Q: The target is phage N-6-adenine-methyltransferase: MNTRFEKSVRSSDEWYTPKEVLKALGRFDLDPCAPIRPLWPTAEVMYDRNMDGLSLKWEGRVWLNPPYSRPLIEQFVRKLAEHGNGIALLFNRCDSKMFQDVIFEKATGMKFLRHRIRFYRPDGTRGDSPGCGSILIAFGVENAEVLKNCSIEGKYVQLN

The starting minibinder is: MEKIKKIKPAKSLLDWLNLYKDYPEDNEDVKFLREYAETGEFTDEQYEQYKKIRKKGYDKFFE

Co-folded model of the target and the binder:
């Protein structure tokens, strides 16, 4: 049996995090890889998904839903870890080098979501359920506390 | 020397403001954003004004 989370997410497509997920996590100052034409704001400052987000200065509380393509996904996650203040939304690929070498070493905590997220397509219609579950990953104590207490169902795991 | 901060206004901010249909087309904030979407440059004072407008638009997401 071959479970391939890549089948449910394509790196070239824009997929929109549901409003209720974003609202439950509070205000974000920056999304460094926001869609070019967002259906709703993911943060106060939104950089599009091009290389500009990695080359620009990150300030404040960061929301990260990175592109699922190498090396970009790893670069964004490493920059968030170095920044130290934000929440990332990733699929549950905990055996990857990114999880083993960066997330488990640097993240404050994570929340394994009970329900799979149905992302929205660029036309505003709701997509299908993805092939795997999602994890919210907190960098910084305040963001970890948000994961513990927010209305999004899941199991919180303390890391650092 | 004053440094002009260069930020591409996300097209989404203008699209997002259109989602708040209570704003008239001659609204000063809408006019401000449309002008700077064409030029892409801010003085320090204009950048502070842009930040205020952006915050108002984002605040409406939580209302």
């Amino acid at each position: 049996m071959n479970t391939r989370f890549e089948k449910s997410v394509r790196s070239s497509d824009e997929w929109y995090t549901p409003k209720e997920v974003l609202k439950a996590l509070g205000r974000f100052d920056l999304d460094p890889c926001a869609p070019i034409r967002p259906l709703w704001p993911t943060a106060e400052v939104m950089y599009d998904r091009n290389m500009d987000g990695l080359s620009l200065k990150w300030e404040g509380r960061v929301w990260l839903n990175p592109p699922y393509s190498r090396p970009l996904i790893e670069q964004f996650v490493r920059k968030l870890a170095e920044h130290g203040n934000g929440i990332a939304l990733l699929f549950n690929r905990c055996d990857s080098k990114m999880f083993q070498d960066v997330i488990f070493e640097k993240a404050t905590g994570m929340k394994f979501l009970r329900h799979r997220i149905r992302f929205y397509r660029p036309d505003g219609t709701r997509g299908d359920s993805p092939g795997c579950g999602s994890i919210l990953i907190a960098f910084g104590v305040e963001n970890a506390e948000v994961l513990k207490n927010c209305s999004i169902e899941g199991k919180y795991v303390q890391l650092n | 020397m004053e440094k002009i901060k260069k930020i591409k206004p996300a097209k989404s901010l203008l699209d997002w403001l259109n989602l708040y249909k209570d704003y008239p087309e001659d609204n000063e904030d809408v006019k401000f954003l449309r002008e700077y979407a064409e030029t892409g440059e801010f003085t320090d004072e204009q950048y502070e004004q842009y930040k205020k407008i952006r915050k108002k638009g984002y605040d409406k997401f939580f209302e």

A: All structures and outcomes here are model predictions, untested by experiment.

Q: The first step is Lys8Tyr/Tyr58Lys. Binder Lys8 has no steady contact, while Tyr58 lies against target Arg27, Pro41, Ala43 and Glu44 and hydrogen-bonds to Phe28's backbone. Does binding improve?

A: No, predicted binding declines sharply, and no reliable pose emerges. Lysine probably cannot replace the ring, and brings positive charge near target Arg27.

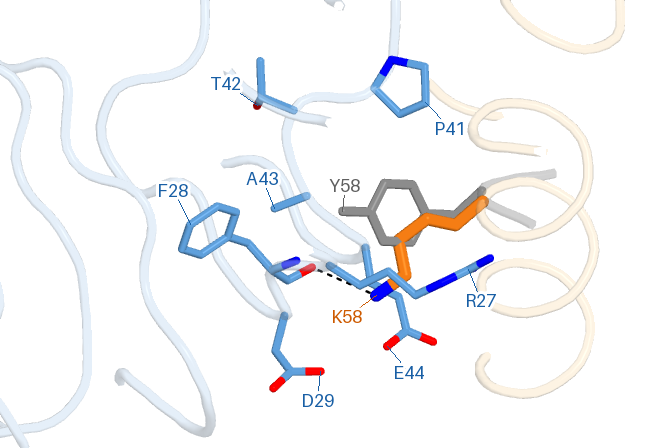
Tyr58Lys near target Arg27, Phe28 and Pro41, with the old side chain gray, the new orange and target residues blue. Here and below, any dashes link polar atoms that lie close in one sampled model; a bond that most other predictions lack is treated as absent in the text.

Q: What is expected of Asp59Glu/Phe62Lys? Asp59 forms a salt bridge with target Arg27; Phe62 rests on target Lys23, Gly26 and Arg27.

A: Probably diminished binding. Glu59 only grazes Arg27. Lys62 touches it and hydrogen-bonds to the target backbone at Leu22 and Gly26, but likely suits these positive surroundings less than a ring does.

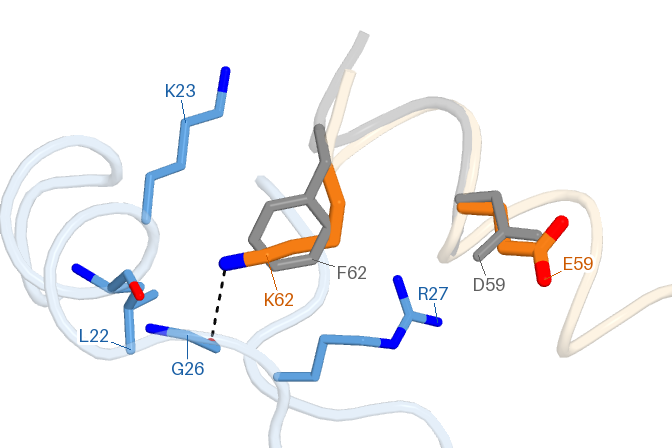
Asp59Glu/Phe62Lys beside target Lys23, Gly26 and Arg27.

Q: Arg54 pairs with target Glu44, and Phe61 contacts target Lys19, Leu22, Lys23, Trp40 and Pro41. What would Arg54Gln/Phe61Tyr do to binding?

A: Probably weaken it greatly; the placement becomes uncertain. Losing the salt bridge may matter, though the changes cannot be separated.

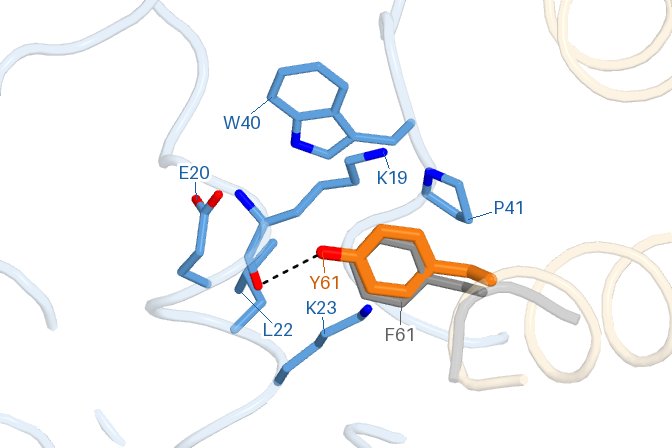
Phe61Tyr near target Lys19, Lys23 and Trp40.

Q: Ile7 has no stable contact, and Leu19 brushes target Leu39. Does Ile7His/Leu19Val improve on the starting design?

A: Yes, predicted binding improves, making this the incumbent. His7 stays free, while Val19 settles against target Trp40 and Pro41, and binder Lys11 and Ser12 reach target Met51. The smaller valine may let the first helix sit closer.

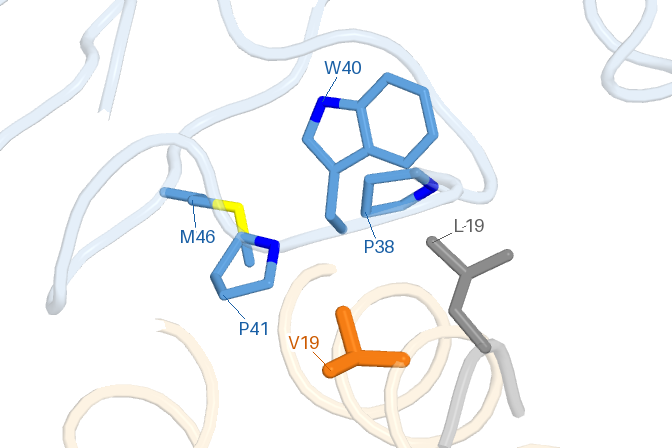
Leu19Val near target Trp40 and Pro41.

Q: What outcome is expected from Lys8Val/Asp59Ser? Lys8 now grazes target Met51; Asp59 still pairs with target Arg27.

A: Probably much diminished binding, with no dependable pose. Serine's inability to balance Arg27's charge is a plausible cause.

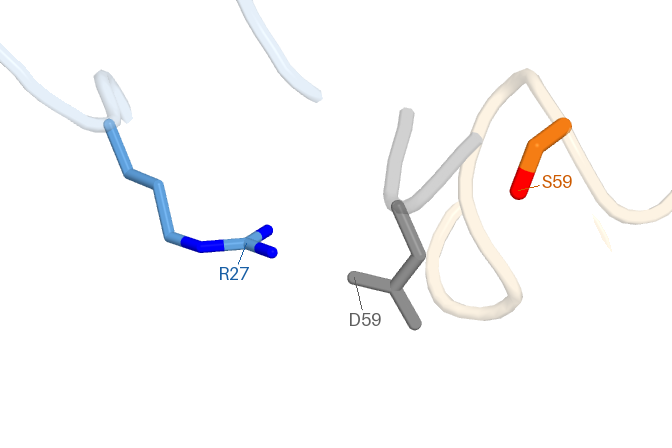
Asp59Ser beside target Arg27.

Q: Tyr58 and Phe61 flank target Pro41, reaching target Arg27 and Trp40 respectively. What would Tyr58Leu/Phe61Leu do?

A: Probably weaken binding severely, leaving the docking unresolved. Both rings go, along with Tyr58's hydrogen bond, so greasiness alone seems insufficient.

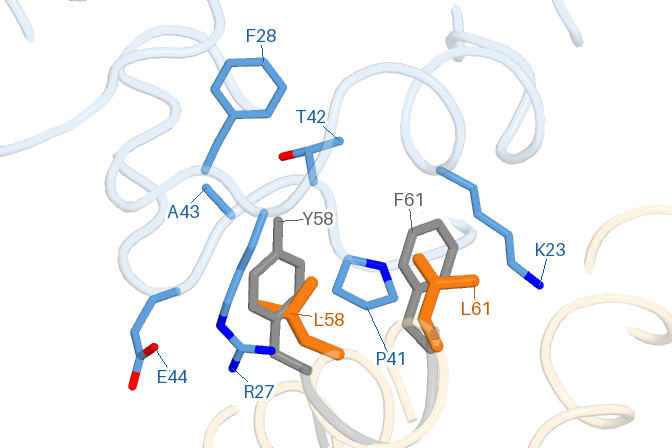
Tyr58Leu/Phe61Leu near target Lys23, Arg27 and Pro41.

Q: Lys8 skims target Met51, and Arg54 now only skims target Glu44 and Val45. Does Lys8Arg/Arg54Met beat the incumbent?

A: No, predicted binding falls steeply. Neither new residue holds a contact, and the binder shifts: its Asp15 pairs with target Arg37, while Lys11 and Ser12 leave target Met51. Such faint original contacts hardly explain the drop.

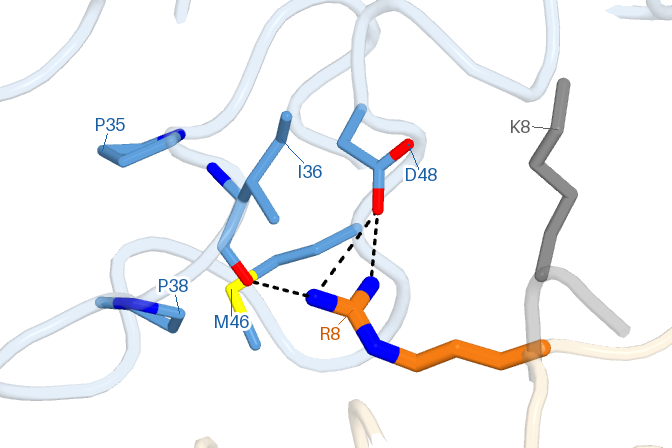
Lys8Arg with target Ile36, Met46 and Asp48.

Q: What is expected of Lys8Arg/Ser12Ala? Ser12 rests on target Met51, which Lys8 grazes.

A: Probably unchanged binding, so the incumbent stays. Arg8 brushes target Asn50, and Ala12 loses contact. Arg8 looks tolerable, casting suspicion on Arg54Met in the previous step.

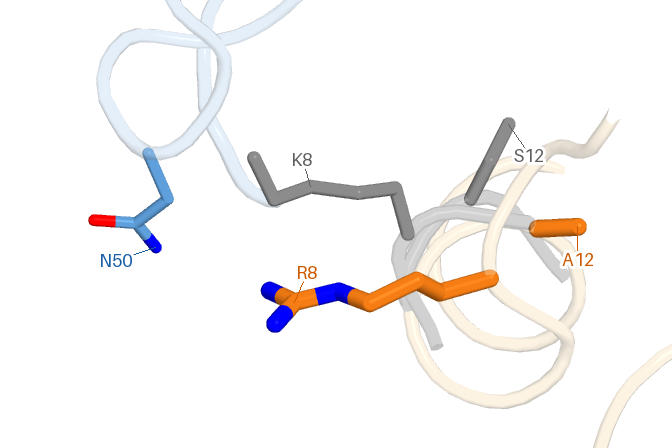
Lys8Arg/Ser12Ala near target Asn50.

Q: Lys8 remains at the edge of target Met51, and Phe61 spans the target's Lys19 to Pro41 patch. What would Lys8Ile/Phe61Leu do?

A: Probably strengthen binding, and both changes carry forward. Ile8 has no steady partner; Leu61 keeps target Lys19, Lys23 and Trp40. Binder Pro9 meets target Met51, and Ser12 hydrogen-bonds to target Asp48. The gain cannot be assigned to either change, but position 61 apparently needs no ring.

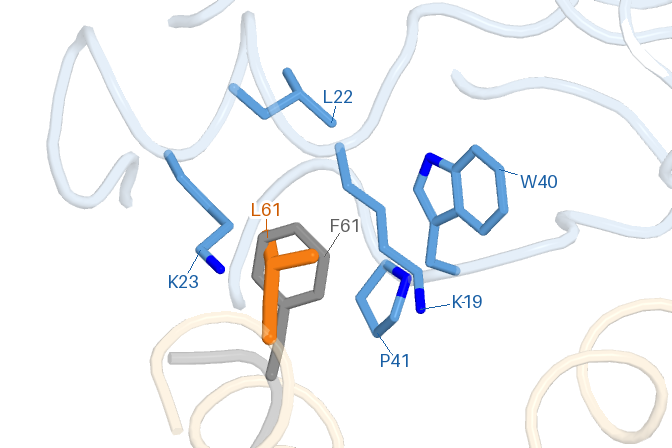
Phe61Leu against target Lys19, Lys23 and Trp40.

Q: Arg54 now hydrogen-bonds to target Glu44's backbone, and Tyr58 retains its contacts around target Pro41. Is Arg54Ala/Tyr58Gln an improvement?

A: No, predicted binding is far poorer, without a credible pose. Alanine cannot make that bond, and glutamine probably covers too little of the ring's site.

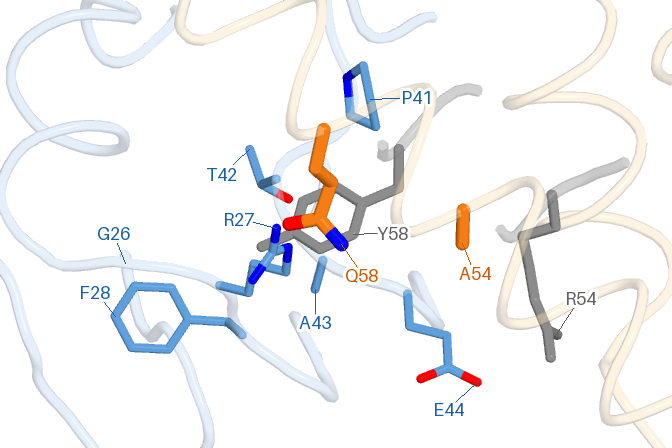
Arg54Ala/Tyr58Gln near target Phe28, Pro41 and Glu44.

Q: What is expected of Glu2Trp/Lys55Asp? Glu2 has no lasting contact; Lys55 touches target Glu44 and lies near the like-charged target Arg27.

A: Probably greatly diminished binding, with no settled placement. Aspartate might trade repulsion from Arg27 for repulsion from Glu44, though Trp2 could also contribute.

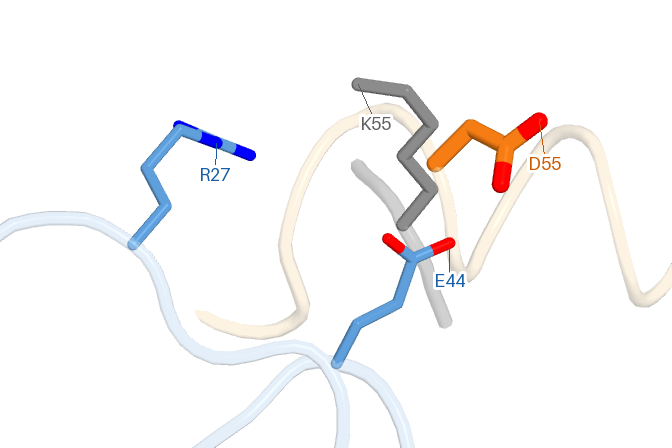
Lys55Asp between target Arg27 and Glu44.

Q: Asp15 lies against target Ile36 and Arg37, near target Asp48; Tyr58 still bonds to target Phe28. What would Asp15Gln/Tyr58Gly do?

A: Probably weaken binding drastically; no convincing complex forms. Glycine removes the whole side chain and can destabilize a helix, which may mask any effect of Gln15.

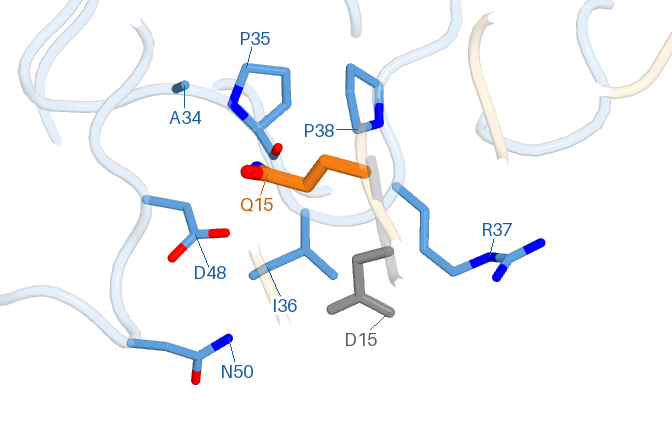
Asp15Gln near target Ile36, Arg37 and Asp48.

Q: Lys11 touches target Asn50, and Ser12 hydrogen-bonds to target Asp48. Does Lys11Ser/Ser12Ala improve binding?

A: No, predicted binding drops heavily, and the pose is in doubt. Ala12 was tolerated before that bond formed, so either its loss or the shortened position 11 could be responsible.

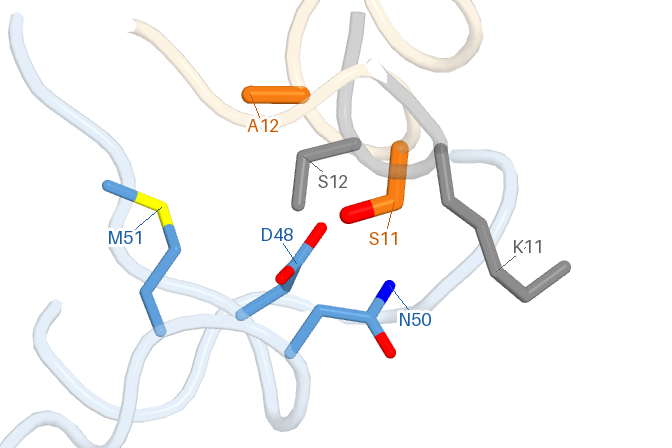
Lys11Ser/Ser12Ala near target Asp48, Asn50 and Met51.

Q: What is expected of Asn18Gln/Leu61Tyr? Asn18 hydrogen-bonds to target Arg37 and Pro38; Leu61 touches target Lys19, Lys23 and Trp40.

A: Probably much diminished binding. Gln18 still touches Arg37 but loses the hydrogen bonds, perhaps because its amide reaches too far. Tyr61 exchanges Lys23 for target Pro41.

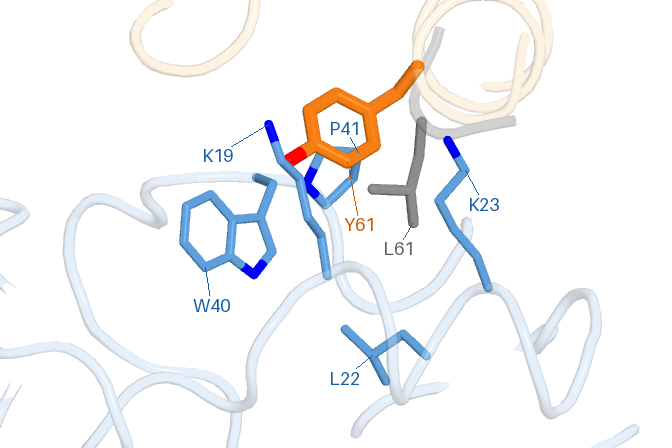
Leu61Tyr near target Lys19, Trp40 and Pro41.

Q: Lys11 sits against target Asn50, and Glu63 grazes target Lys23. What would Lys11Arg/Glu63Leu do?

A: Probably nothing, so neither is kept. Leu63 remains peripheral. Arg11 adds target Met51 and a salt bridge to target Asp48, but binder Ser12 loses its bond there, possibly cancelling the gain.

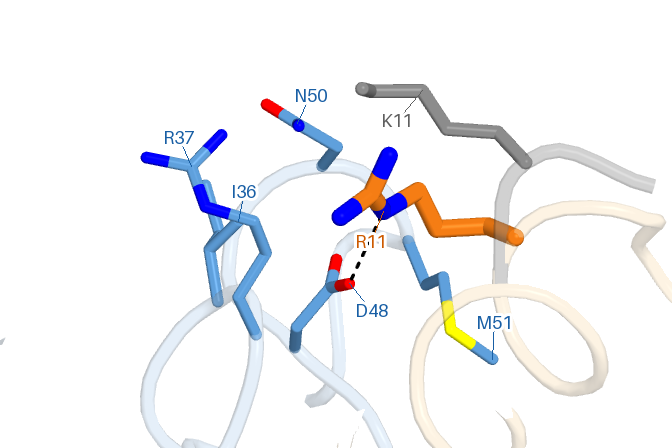
Lys11Arg beside target Asp48, Asn50 and Met51.

Q: Lys21 brushes target Leu39, while Lys11 contacts target Asn50. Does Lys11His/Lys21Arg surpass the incumbent?

A: Yes, predicted binding improves, and this becomes the incumbent. His11 hydrogen-bonds to Asn50 and rests on it and target Met51. Arg21 lies along Leu39 and bonds to its backbone. Each plausibly helps by combining packing with a hydrogen bond.

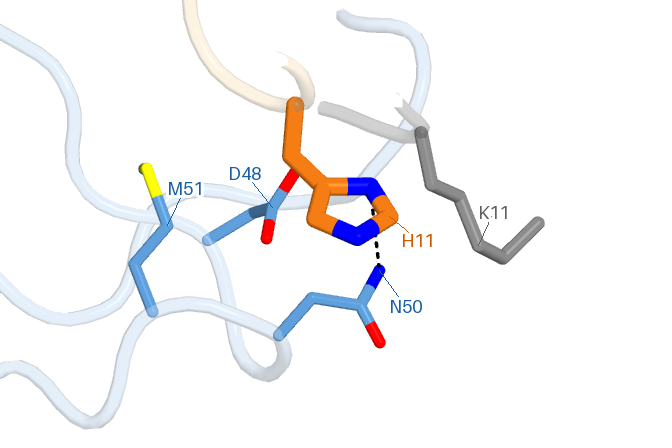
Lys11His beside target Asn50 and Met51.

Q: What is expected of Pro9Ala/Leu61Tyr? Pro9 touches target Met51; Leu61 now touches target Lys19 and Lys23.

A: Probably unchanged binding; the incumbent stands. Ala9 loses Met51, while Tyr61 adds target Trp40 and Pro41. These may offset each other, and tyrosine's earlier setbacks may owe more to its companion changes.

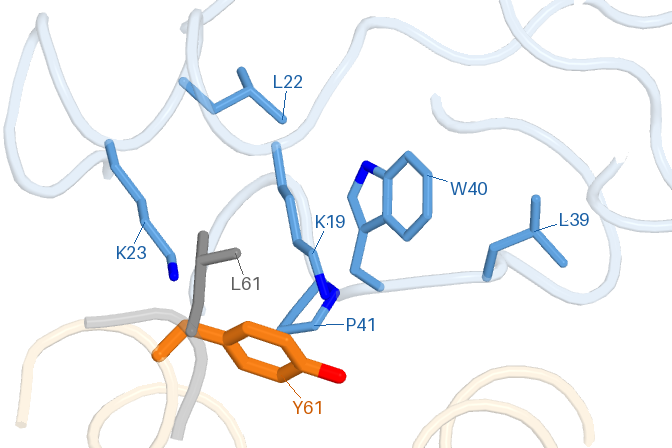
Leu61Tyr among target Lys19, Lys23, Trp40 and Pro41.

Q: Asn18 bonds to the backbone of target Arg37 and Pro38, and Asp59 pairs with target Arg27. What would Asn18Phe/Asp59Glu do?

A: Probably nothing, and neither is adopted. Glu59 keeps the salt bridge. Phe18 covers target Arg37, Pro38 and Leu39, perhaps replacing hydrogen bonds with packing that glutamine could not supply.

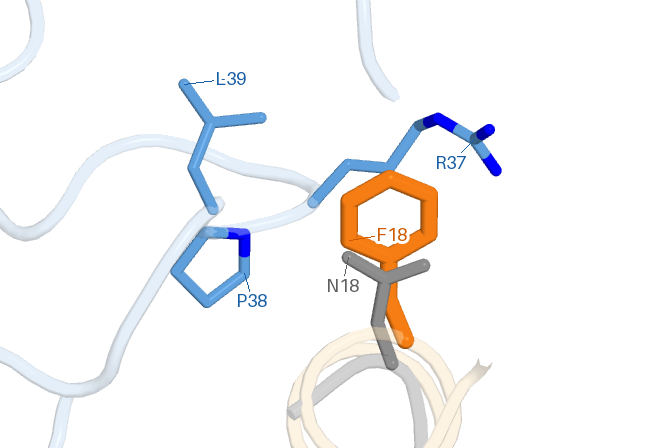
Asn18Phe against target Arg37, Pro38 and Leu39.

Q: Which design is best overall?

A: The one carrying Ile7His/Lys8Ile/Lys11His/Leu19Val/Lys21Arg/Phe61Leu, predicted to bind far better than the start, with a confidently modelled interface: MEKIKKHIPAHSLLDWLNVYRDYPEDNEDVKFLREYAETGEFTDEQYEQYKKIRKKGYDKLFE

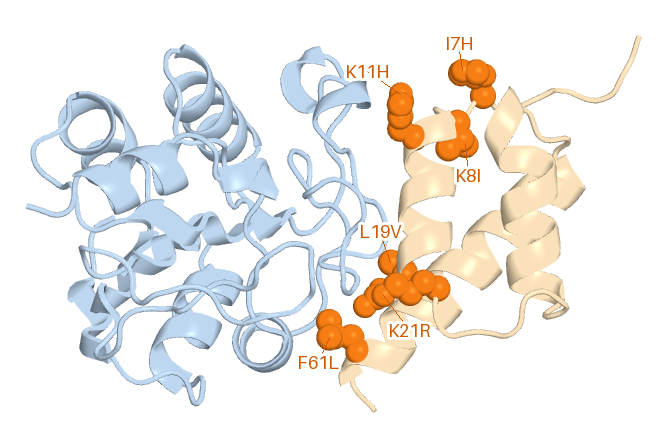
The final complex, with target pale blue, binder pale orange and changed side chains as orange spheres.

Q: What does this target want from a binder?

A: On the binder's third helix, the predictions favor Tyr58, packed around target Pro41 and bonded to Phe28's backbone. They also favor an acid at 59 for target Arg27, phenylalanine at 62, and a bulky residue at 61, where leucine suffices, against target Lys19 and Lys23.

In and around the first helix, they favor His11 at target Asn50 and Met51, Trp16 and a compact Val19 on target Pro41, and Arg21 at target Leu39. Asp15 and Asn18 bond to the target backbone around Arg37, although phenylalanine appears workable at 18.

They disfavor replacing Tyr58 or Arg54, an acid at 55, serine at 11 or 59, glutamine at 18 and lysine at 62. Because every change came paired, each of these preferences remains an inference.